Shaping a nanobody against a universal stress protein

A cysteine lies on a strand of the target, followed directly by two leucines, with charged side chains on the helices and loops nearby. This is the site considered here, on a universal stress protein family protein from Anaerotignum, and the binder is a nanobody. Nothing here is measured in a laboratory: structures and effects on binding alike are computed.

The target sequence, which may be one domain of the protein: MKTKKENILVLVTAGKESKRFMELAKDAAKAGNGDLYILHVAQGENILESGEMYEMQRLANYGCRLGGQVCLCCEQDVAAYISRFAREKDITGVLLEPPVKKEKKSIWKELLERIAALLPPGTCLLSERELAAAAV

The starting nanobody: QVQLVESGGGLVQAGGTLKLSCAASGSNTRPIEMAWYRQAPGKQRELVASITWLHATTYADSVKGRFTISKDNAENTLYLRMNSLKPEDTAVYYCKATLNEYLELPDYWGQGTQVTVSS

Here is the predicted structure of the unmutated complex.
């Protein structure tokens, strides 16, 4: 019977936890014999600070060193973009790094709910706990 | 909304074999974990076996070596193959699906299927 590949997409925020989330996604992709995709989506047309752009480049370089395909984009409908990405790249697991700021958590949950509604049927919305279980 | 429908239960003699099925429908995303639980009269519902989306499995000690959990992702169906059945395995067997914890959604349960093992 053919072994199914588990292609993993991780959405990162360029924060302190982004490298750890990329590593968790890498481990899950390796365990599932699949490819790693790393995505950062900028909100709206906001101009990134020069320091933030530098950190984005550092994270992108780190993602590439992990063997991941790194994508940086600006989208108004993040959930729709992720859904299309998941179909185009045969993504089977999606991990979203939560925001650091407390006041953004309600927006985050709305995003999670919309992603869950739009993902292809074969794609699982993952949590940090799910990825840790896969590493064991 | 996820809907879970169990089938395959019934009456069987000790030493016999049954295969339980749980068809999952209605979800746009794959559950992170699916499991079989059972509940005998007067007892608490207990875990029988679980399987994660990466196919890692866990079994209760009382069923190890006799029961096998598996999942067909293409048909979105969970199975439990039960060999060497004992009267102690008599219970209602429930299918459970766990969705992503970030969504704070409750776990989904099936209605259950009765398994009765006679001596």
């Amino acid at each position: 019977m053919k072994t199914k590949k588990e292609n993993i997409l991780v959405l990162v925020t360029a924060g302190k936890e982004s490298k750890r989330f990329m590593e968790l996604a890498k481990d899950a992709a390796k365990a599932g014999n699949g490819d790693l995709y790393i995505l950062h989506v900028a909100q709206g047309e906001n101009i990134l600070e020069s320091g933030e752009m530098y950190e984005m480049q550092r994270l992108a370089n780190y993602g590439c060193r992990l063997g991941g395909q790194v994508c940086l984009c600006c989208e108004q409908d993040v959930a729709a973009y992720i859904s299309r990405f998941a179909r185009e790249k045969d993504i089977t697991g999606v991990l979203l790094e939560p925001p650091v700021k407390k006041e953004k958590k309600s927006i985050w949950k709305e995003l999670l709910e919309r992603i869950a509604a739009l993902l292809p049927p074969g794609t699982c919305l993952l949590s940090e706990r799910e990825l840790a279980a896969a590493a064991v | 909304q996820v809907q879970l429908v169990e089938s395959g239960g019934g009456l069987v003699q000790a030493g016999g074999t049954l295969k339980l099925s749980c068809a999952a429908s209605g979800s746009n995303t794959r559950p992170i974990e699916m499991a079989w639980y059972r509940q005998a009269p007067g007892k608490q519902r207990e875990l029988v076996a679980s399987i994660t989306w990466l196919h890692a499995t866990t079994y209760a000690d009382s069923v190890k070596g006799r029961f096998t959990i598996s999942k067909d992702n293409a048909e979105n169906t969970l199975y439990l193959r039960m060999n060497s059945l004992k009267p102690e395995d008599t219970a209602v067997y429930y299918c459970k699906a766990t969705l992503n914890e970030y969504l704070e959604l409750p776990d989904y349960w099936g209605q259950g299927t009765q398994v009765t093992v006679s001596s």

Numbering runs sequentially along each chain and follows no antibody scheme. At the start, the binder's R30 and I32 in CDR1 and W53 in CDR2 gather around that cysteine, C124. CDR3 reaches target L125 to R129 and the helix bearing K109, L112 and E113. Each candidate is made from the parent, meaning the best design so far, and is compared with it.

What happens with T to L at position 29, in CDR1? The mutation is computed to be favorable, and this candidate becomes the parent. The threonine only grazes the target, whereas leucine rests against target A116 and L119, so a longer nonpolar side chain probably suits this greasy spot. Next door, binder N28 trades a hydrogen bond to the backbone of target A117 for a backbone-to-backbone bond with G122.

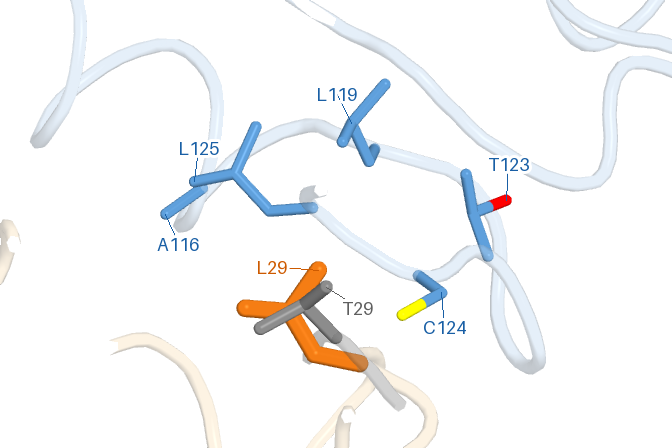
T to L at position 29, with the old side chain gray, the new one orange, and target A116, L119 and T123 to L125 blue. Throughout, dashed lines are the polar contacts of just the one model drawn; the text follows the consensus of the predictions, so the two can differ.

How does the design respond to I to V at position 32, in CDR1, with H to R at position 55, in CDR2? It is expected to be a stronger binder, and both mutations are carried forward. The smaller valine keeps isoleucine's contact with target E130 but gives up C124 and L126. Neither residue at position 55 touches the target steadily here. These contacts do not explain the gain, and neither mutation can be credited alone.

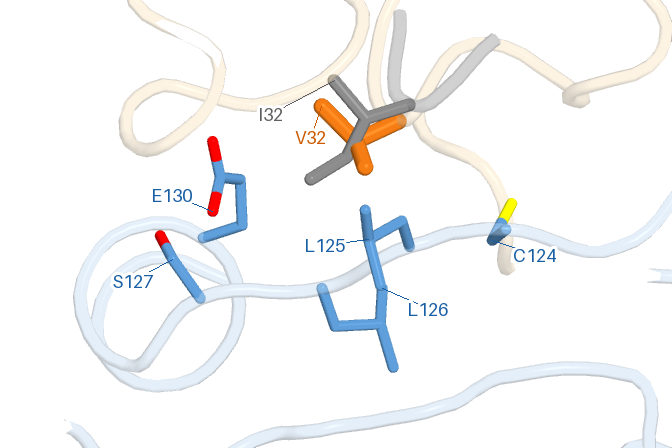
I to V at position 32, beside target C124 to S127 and E130.

What about L to F at position 54, in CDR2, with L to I at position 103, in CDR3? The pair is computed to be strongly unfavorable, so the parent stays. In the parent, L54 lies against target E6, and L103 against target L112, E113 and L125. The candidate cannot be placed reliably on the target. Both replacements are hydrophobic, which suggests a problem of shape at one position or both.

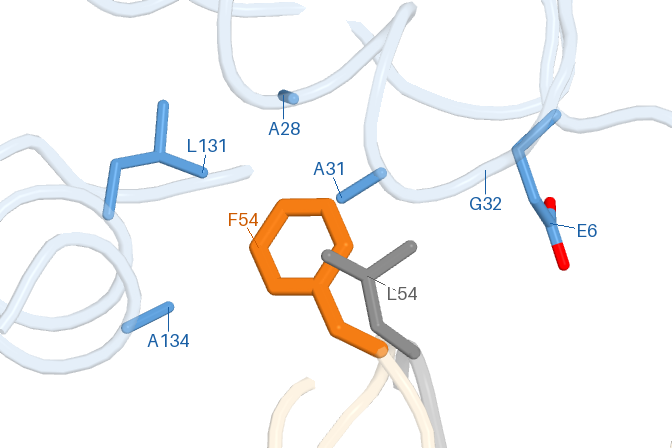
L to F at position 54, with target E6, A28, A31, L131 and A134.

Within CDR3, what follows from L to E at position 99 and Y to G at position 102? A much weaker binder is expected, and neither mutation is kept. Binder L99 only brushes target L125, while Y102 meets target W108, L112 and S127. No dependable arrangement emerges for the candidate. The lost ring, glycine's flexibility or a new charge near a leucine could each contribute.

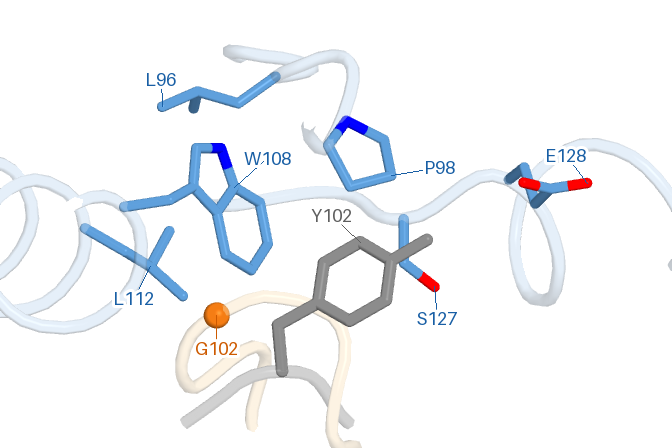
Y to G at position 102, laid onto the parent's pose, with target P98, W108, L112 and S127.

How does L to E at position 54 fare with Y to A at position 102? This combination is computed to be highly unfavorable and is dropped. Glutamate loses leucine's contact with target E6 and merely skims A31, possibly because the two acids repel. Alanine has no lasting contact where tyrosine reached the target, and binder E101 leaves target R129. The cost cannot be divided between the two mutations.

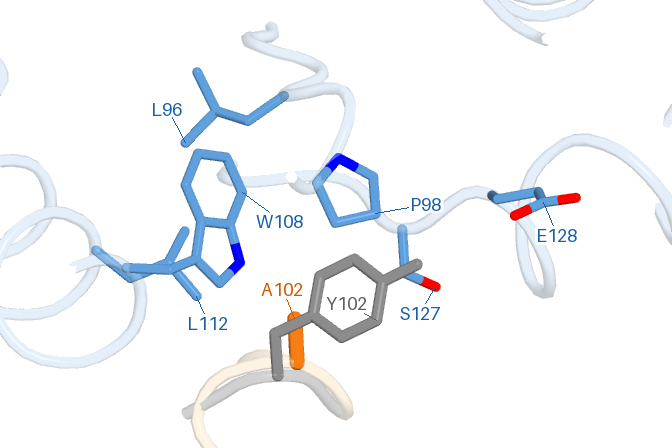
Y to A at position 102, with target P98, W108, L112 and S127.

What does R to Y at position 30 do in CDR1? The candidate is expected to be a weaker binder, so arginine remains. Tyrosine preserves the contacts with target G122 and C124 and the backbone hydrogen bond with T123, but it cannot form the salt bridge to E6. Losing that charge pair is a likely cause, although contacts also shift around binder W53, L54 and Y102.

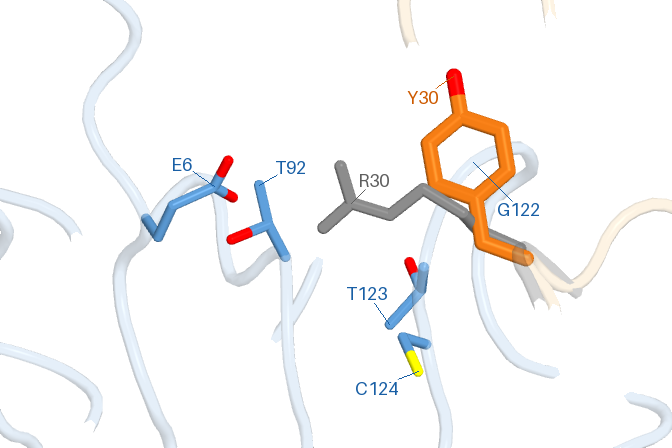
R to Y at position 30, near target E6, T92 and G122 to C124.

And R to G at position 30, together with A to L at position 56 in CDR2? These are computed to be unfavorable and are set aside. Glycine retains only the backbone bond with target T123, and binder L29 slips off target L119. The new leucine just reaches target A134, where alanine had no steady partner. The result fits a useful role for the arginine side chain, though it does not isolate it.

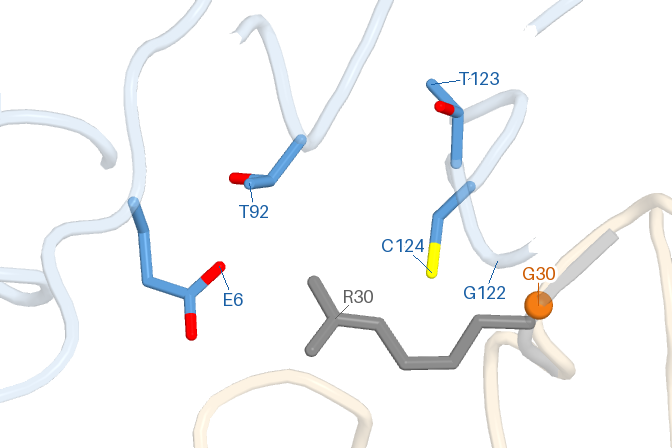
R to G at position 30, near target E6, T92 and G122 to C124.

What comes of N to T at position 28, in CDR1, with W to Y at position 53, in CDR2? The expected result is a weaker binder, and the parent stands. Position 28 keeps its contacts with target P121 and G122. Tryptophan spans target E6, I8, A28, C124, L126 and L131, while tyrosine loses A28 and L131 and adds hydrogen bonds to E6 and T92. Those bonds may not repay the lost nonpolar coverage, although the threonine could also matter.

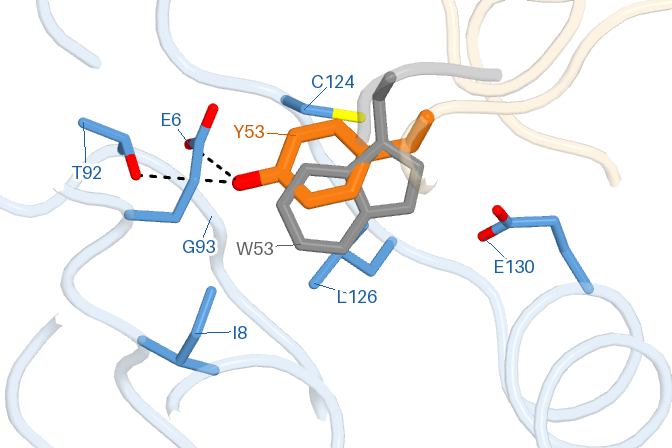
W to Y at position 53, among target E6, I8, T92, C124 and L126.

What is the effect of T to R at position 98, in CDR3? It is computed to be favorable, giving a new parent. Threonine has no consistent partner, but the long arginine lies along target R129 and forms a salt bridge with E130. The added contact and charge pair apparently outweigh the cost of bringing two arginines close.

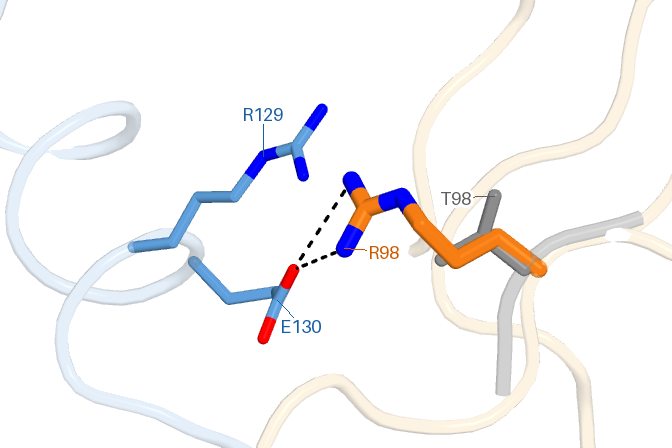
T to R at position 98, with target R129 and E130.

Nearby in CDR3, how does E to M at position 101 fare? This candidate is expected to be a weaker binder and is not kept. Glutamate makes only glancing contact with target S127 and R129, while methionine settles against R129. However, binder R98 loses its salt bridge with target E130, so the new contact may come at the price of a more valuable one.

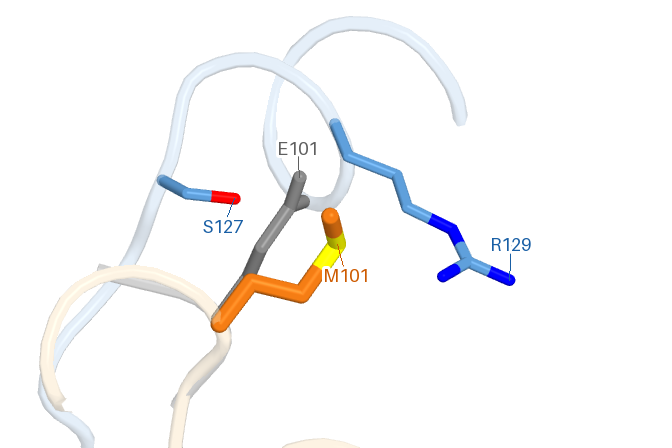
E to M at position 101, with target S127 and R129.

What if W to K at position 53 accompanies Y to R at position 102? Together they are computed to be very unfavorable, and the parent is retained. Its W53 covers a largely nonpolar patch around target I8, C124 and L126. Its Y102 touches target P98, W108, L112 and S127 and hydrogen bonds to the backbone of E128. Both rings give way to positive charges, and there is no trustworthy model of the complex to show which matters more.

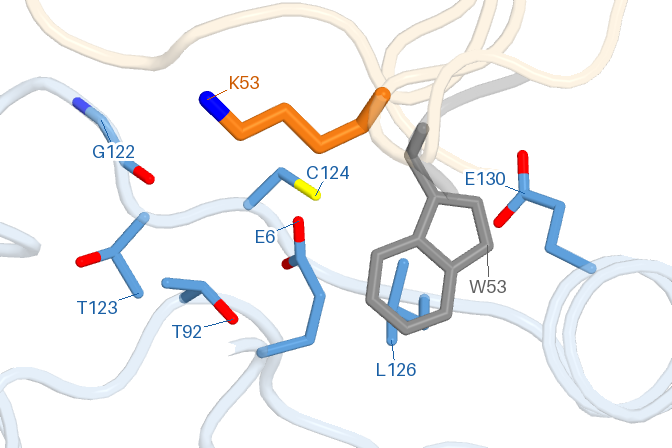
W to K at position 53, with target E6, T92, C124, L126 and E130.

What does Y to R at position 102 do alone? It is computed to be roughly neutral, and tyrosine stays. Arginine gives up the ring's contacts and only grazes target E113. New interactions may compensate, including a salt bridge from binder E33 to target R129 and a hydrogen bond from binder N100 to target E130. This points to the lysine at position 53 as the main problem in the previous candidate.

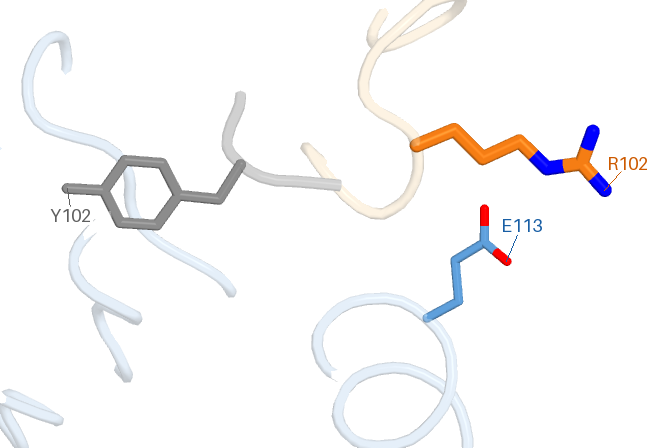
Y to R at position 102, with the parent laid onto the new pose, near target E113.

How do N to D at position 28 and N to Y at position 100, in CDR3, work together? The candidate is expected to be a far weaker binder and is discarded. Aspartate keeps the contacts of position 28. Binder N100 hydrogen bonds to the backbone of target L125 and L126, whereas tyrosine simply leans on L112 and L125. The nanobody shifts, moving its Y102 from target W108, L112 and S127 to K109 and E113. The small amide plausibly holds CDR3 in register with the strand, though the aspartate may share the blame.

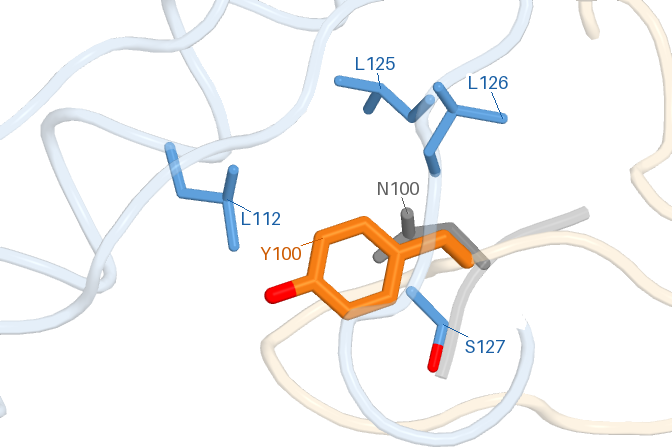
N to Y at position 100, beside target L112 and L125 to S127.

What happens with W to F at position 53? The mutation is computed to be strongly unfavorable, so tryptophan remains. Phenylalanine holds target C124 and L126 and picks up L131, but loses E6, I8, A28 and E130. The smaller ring seems unable to span the patch. It also lacks the hydroxyl that may have softened the loss in the earlier tyrosine candidate.

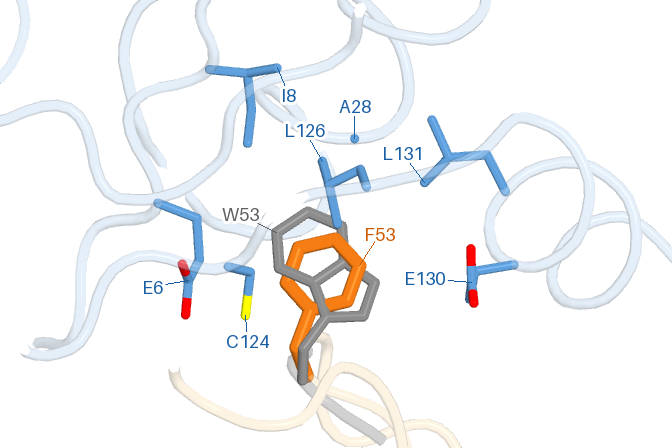
W to F at position 53, among target E6, I8, A28, C124, L126, E130 and L131.

One residue along, what about L to G at position 54? A much weaker binder is expected, and leucine is retained. Leucine touches target E6 and A134, while glycine holds on to nothing. Binder R30 also loses a hydrogen bond to the backbone of target G122, and binder R98 its salt bridge to target E130. The leucine may therefore steady the interface beyond its own contacts.

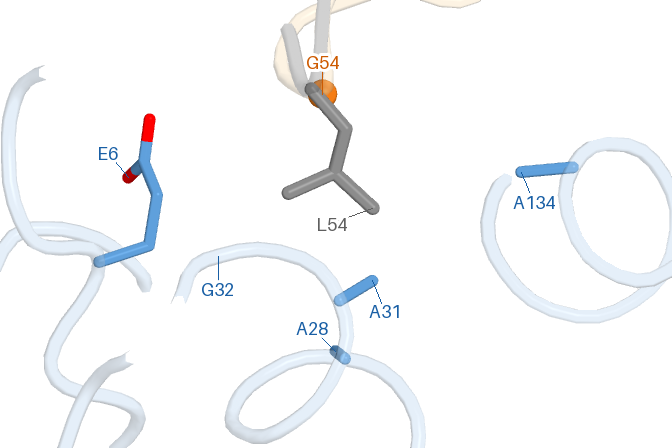
L to G at position 54, with target E6, A28, A31, G32 and A134.

How does W to R at position 53 turn out? It is computed to be highly unfavorable and is not adopted. With tryptophan's broad contact gone, the nanobody's placement is too uncertain to read. Although target E6 and E130 offer negative charges, a flexible cation is probably a poor cover for I8, C124 and L126.

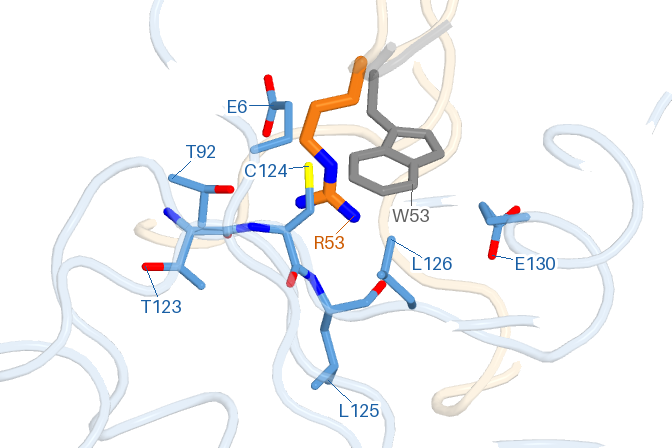
W to R at position 53, laid onto the parent's pose, with target E6, C124, L126 and E130.

What of Y to V at position 102? The candidate is expected to bind about as well as the parent, which stays in place. Valine keeps target L112 and S127 and adds L125, while losing P98, W108 and the bond to E128. Binder E101 gains a hydrogen bond to target S127. As with arginine here, other contacts appear able to make up for the ring.

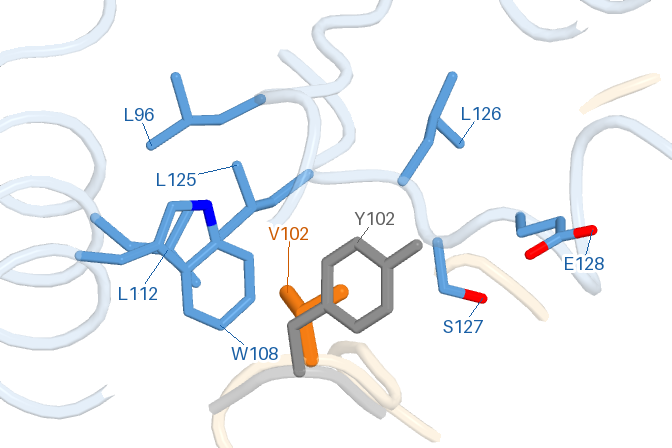
Y to V at position 102, with target W108, L112, L125, S127 and E128.

What does L to M at position 103 bring to CDR3? It is computed to be unfavorable, and leucine stays. Both side chains meet target L112, E113, A116 and L125, so the contacts do not explain the difference. Methionine's greater flexibility may make it costlier to hold in place.

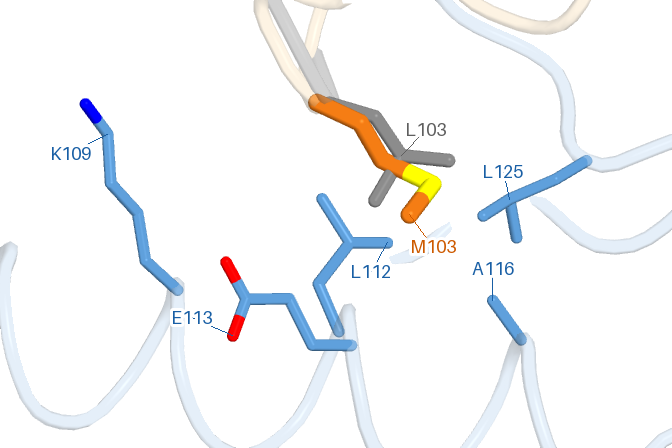
L to M at position 103, with target K109, L112, E113, A116 and L125.

The best design overall carries T to L at position 29, I to V at position 32, H to R at position 55 and T to R at position 98. It is expected to be a much stronger binder than the starting nanobody, and its interface is predicted with confidence.

Its sequence: QVQLVESGGGLVQAGGTLKLSCAASGSNLRPVEMAWYRQAPGKQRELVASITWLRATTYADSVKGRFTISKDNAENTLYLRMNSLKPEDTAVYYCKARLNEYLELPDYWGQGTQVTVSS

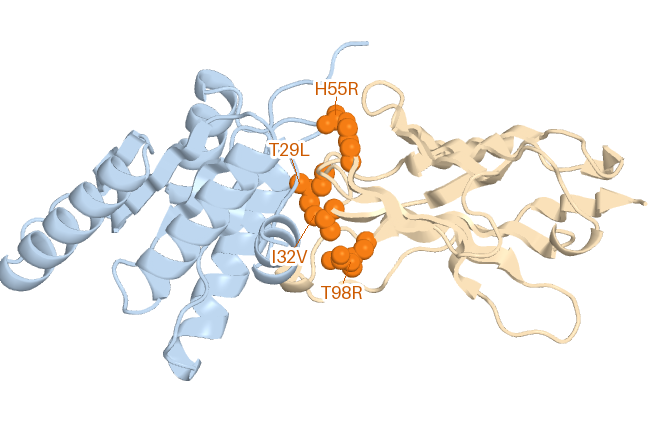
The whole final complex, with the target pale blue, the binder pale orange and the side chains that differ from the start as orange spheres.

For this target, the predictions favor a binder that hydrogen bonds to the backbone from G122 to L126 and covers the nonpolar surface around it. The backbones of binder N28 and R30 and the small amide of N100 supply those bonds. Tryptophan at position 53 is preferred over every replacement tried for covering target I8, C124 and L126. Leucine is favored at position 29, near target L119, at position 54, against target E6 and A134, and at position 103, between target L112 and L125.

Around this core, the predictions favor complementary charges: binder R30 with target E6, and binder R98 with target E130. The final model also pairs binder R55 with target E6 and binder E104 with target K109, and sets binder V32 against target C124 and E130, though none of these is tested alone. Position 102 is more forgiving, accepting valine or arginine with little predicted change, although glycine and alanine there appear only in pairs that fare badly.

The predictions argue against a smaller ring or a positive charge at position 53, glycine at position 54, methionine at position 101 or 103, and giving up arginine at position 30. With less certainty, they also argue against a bulky ring at position 100.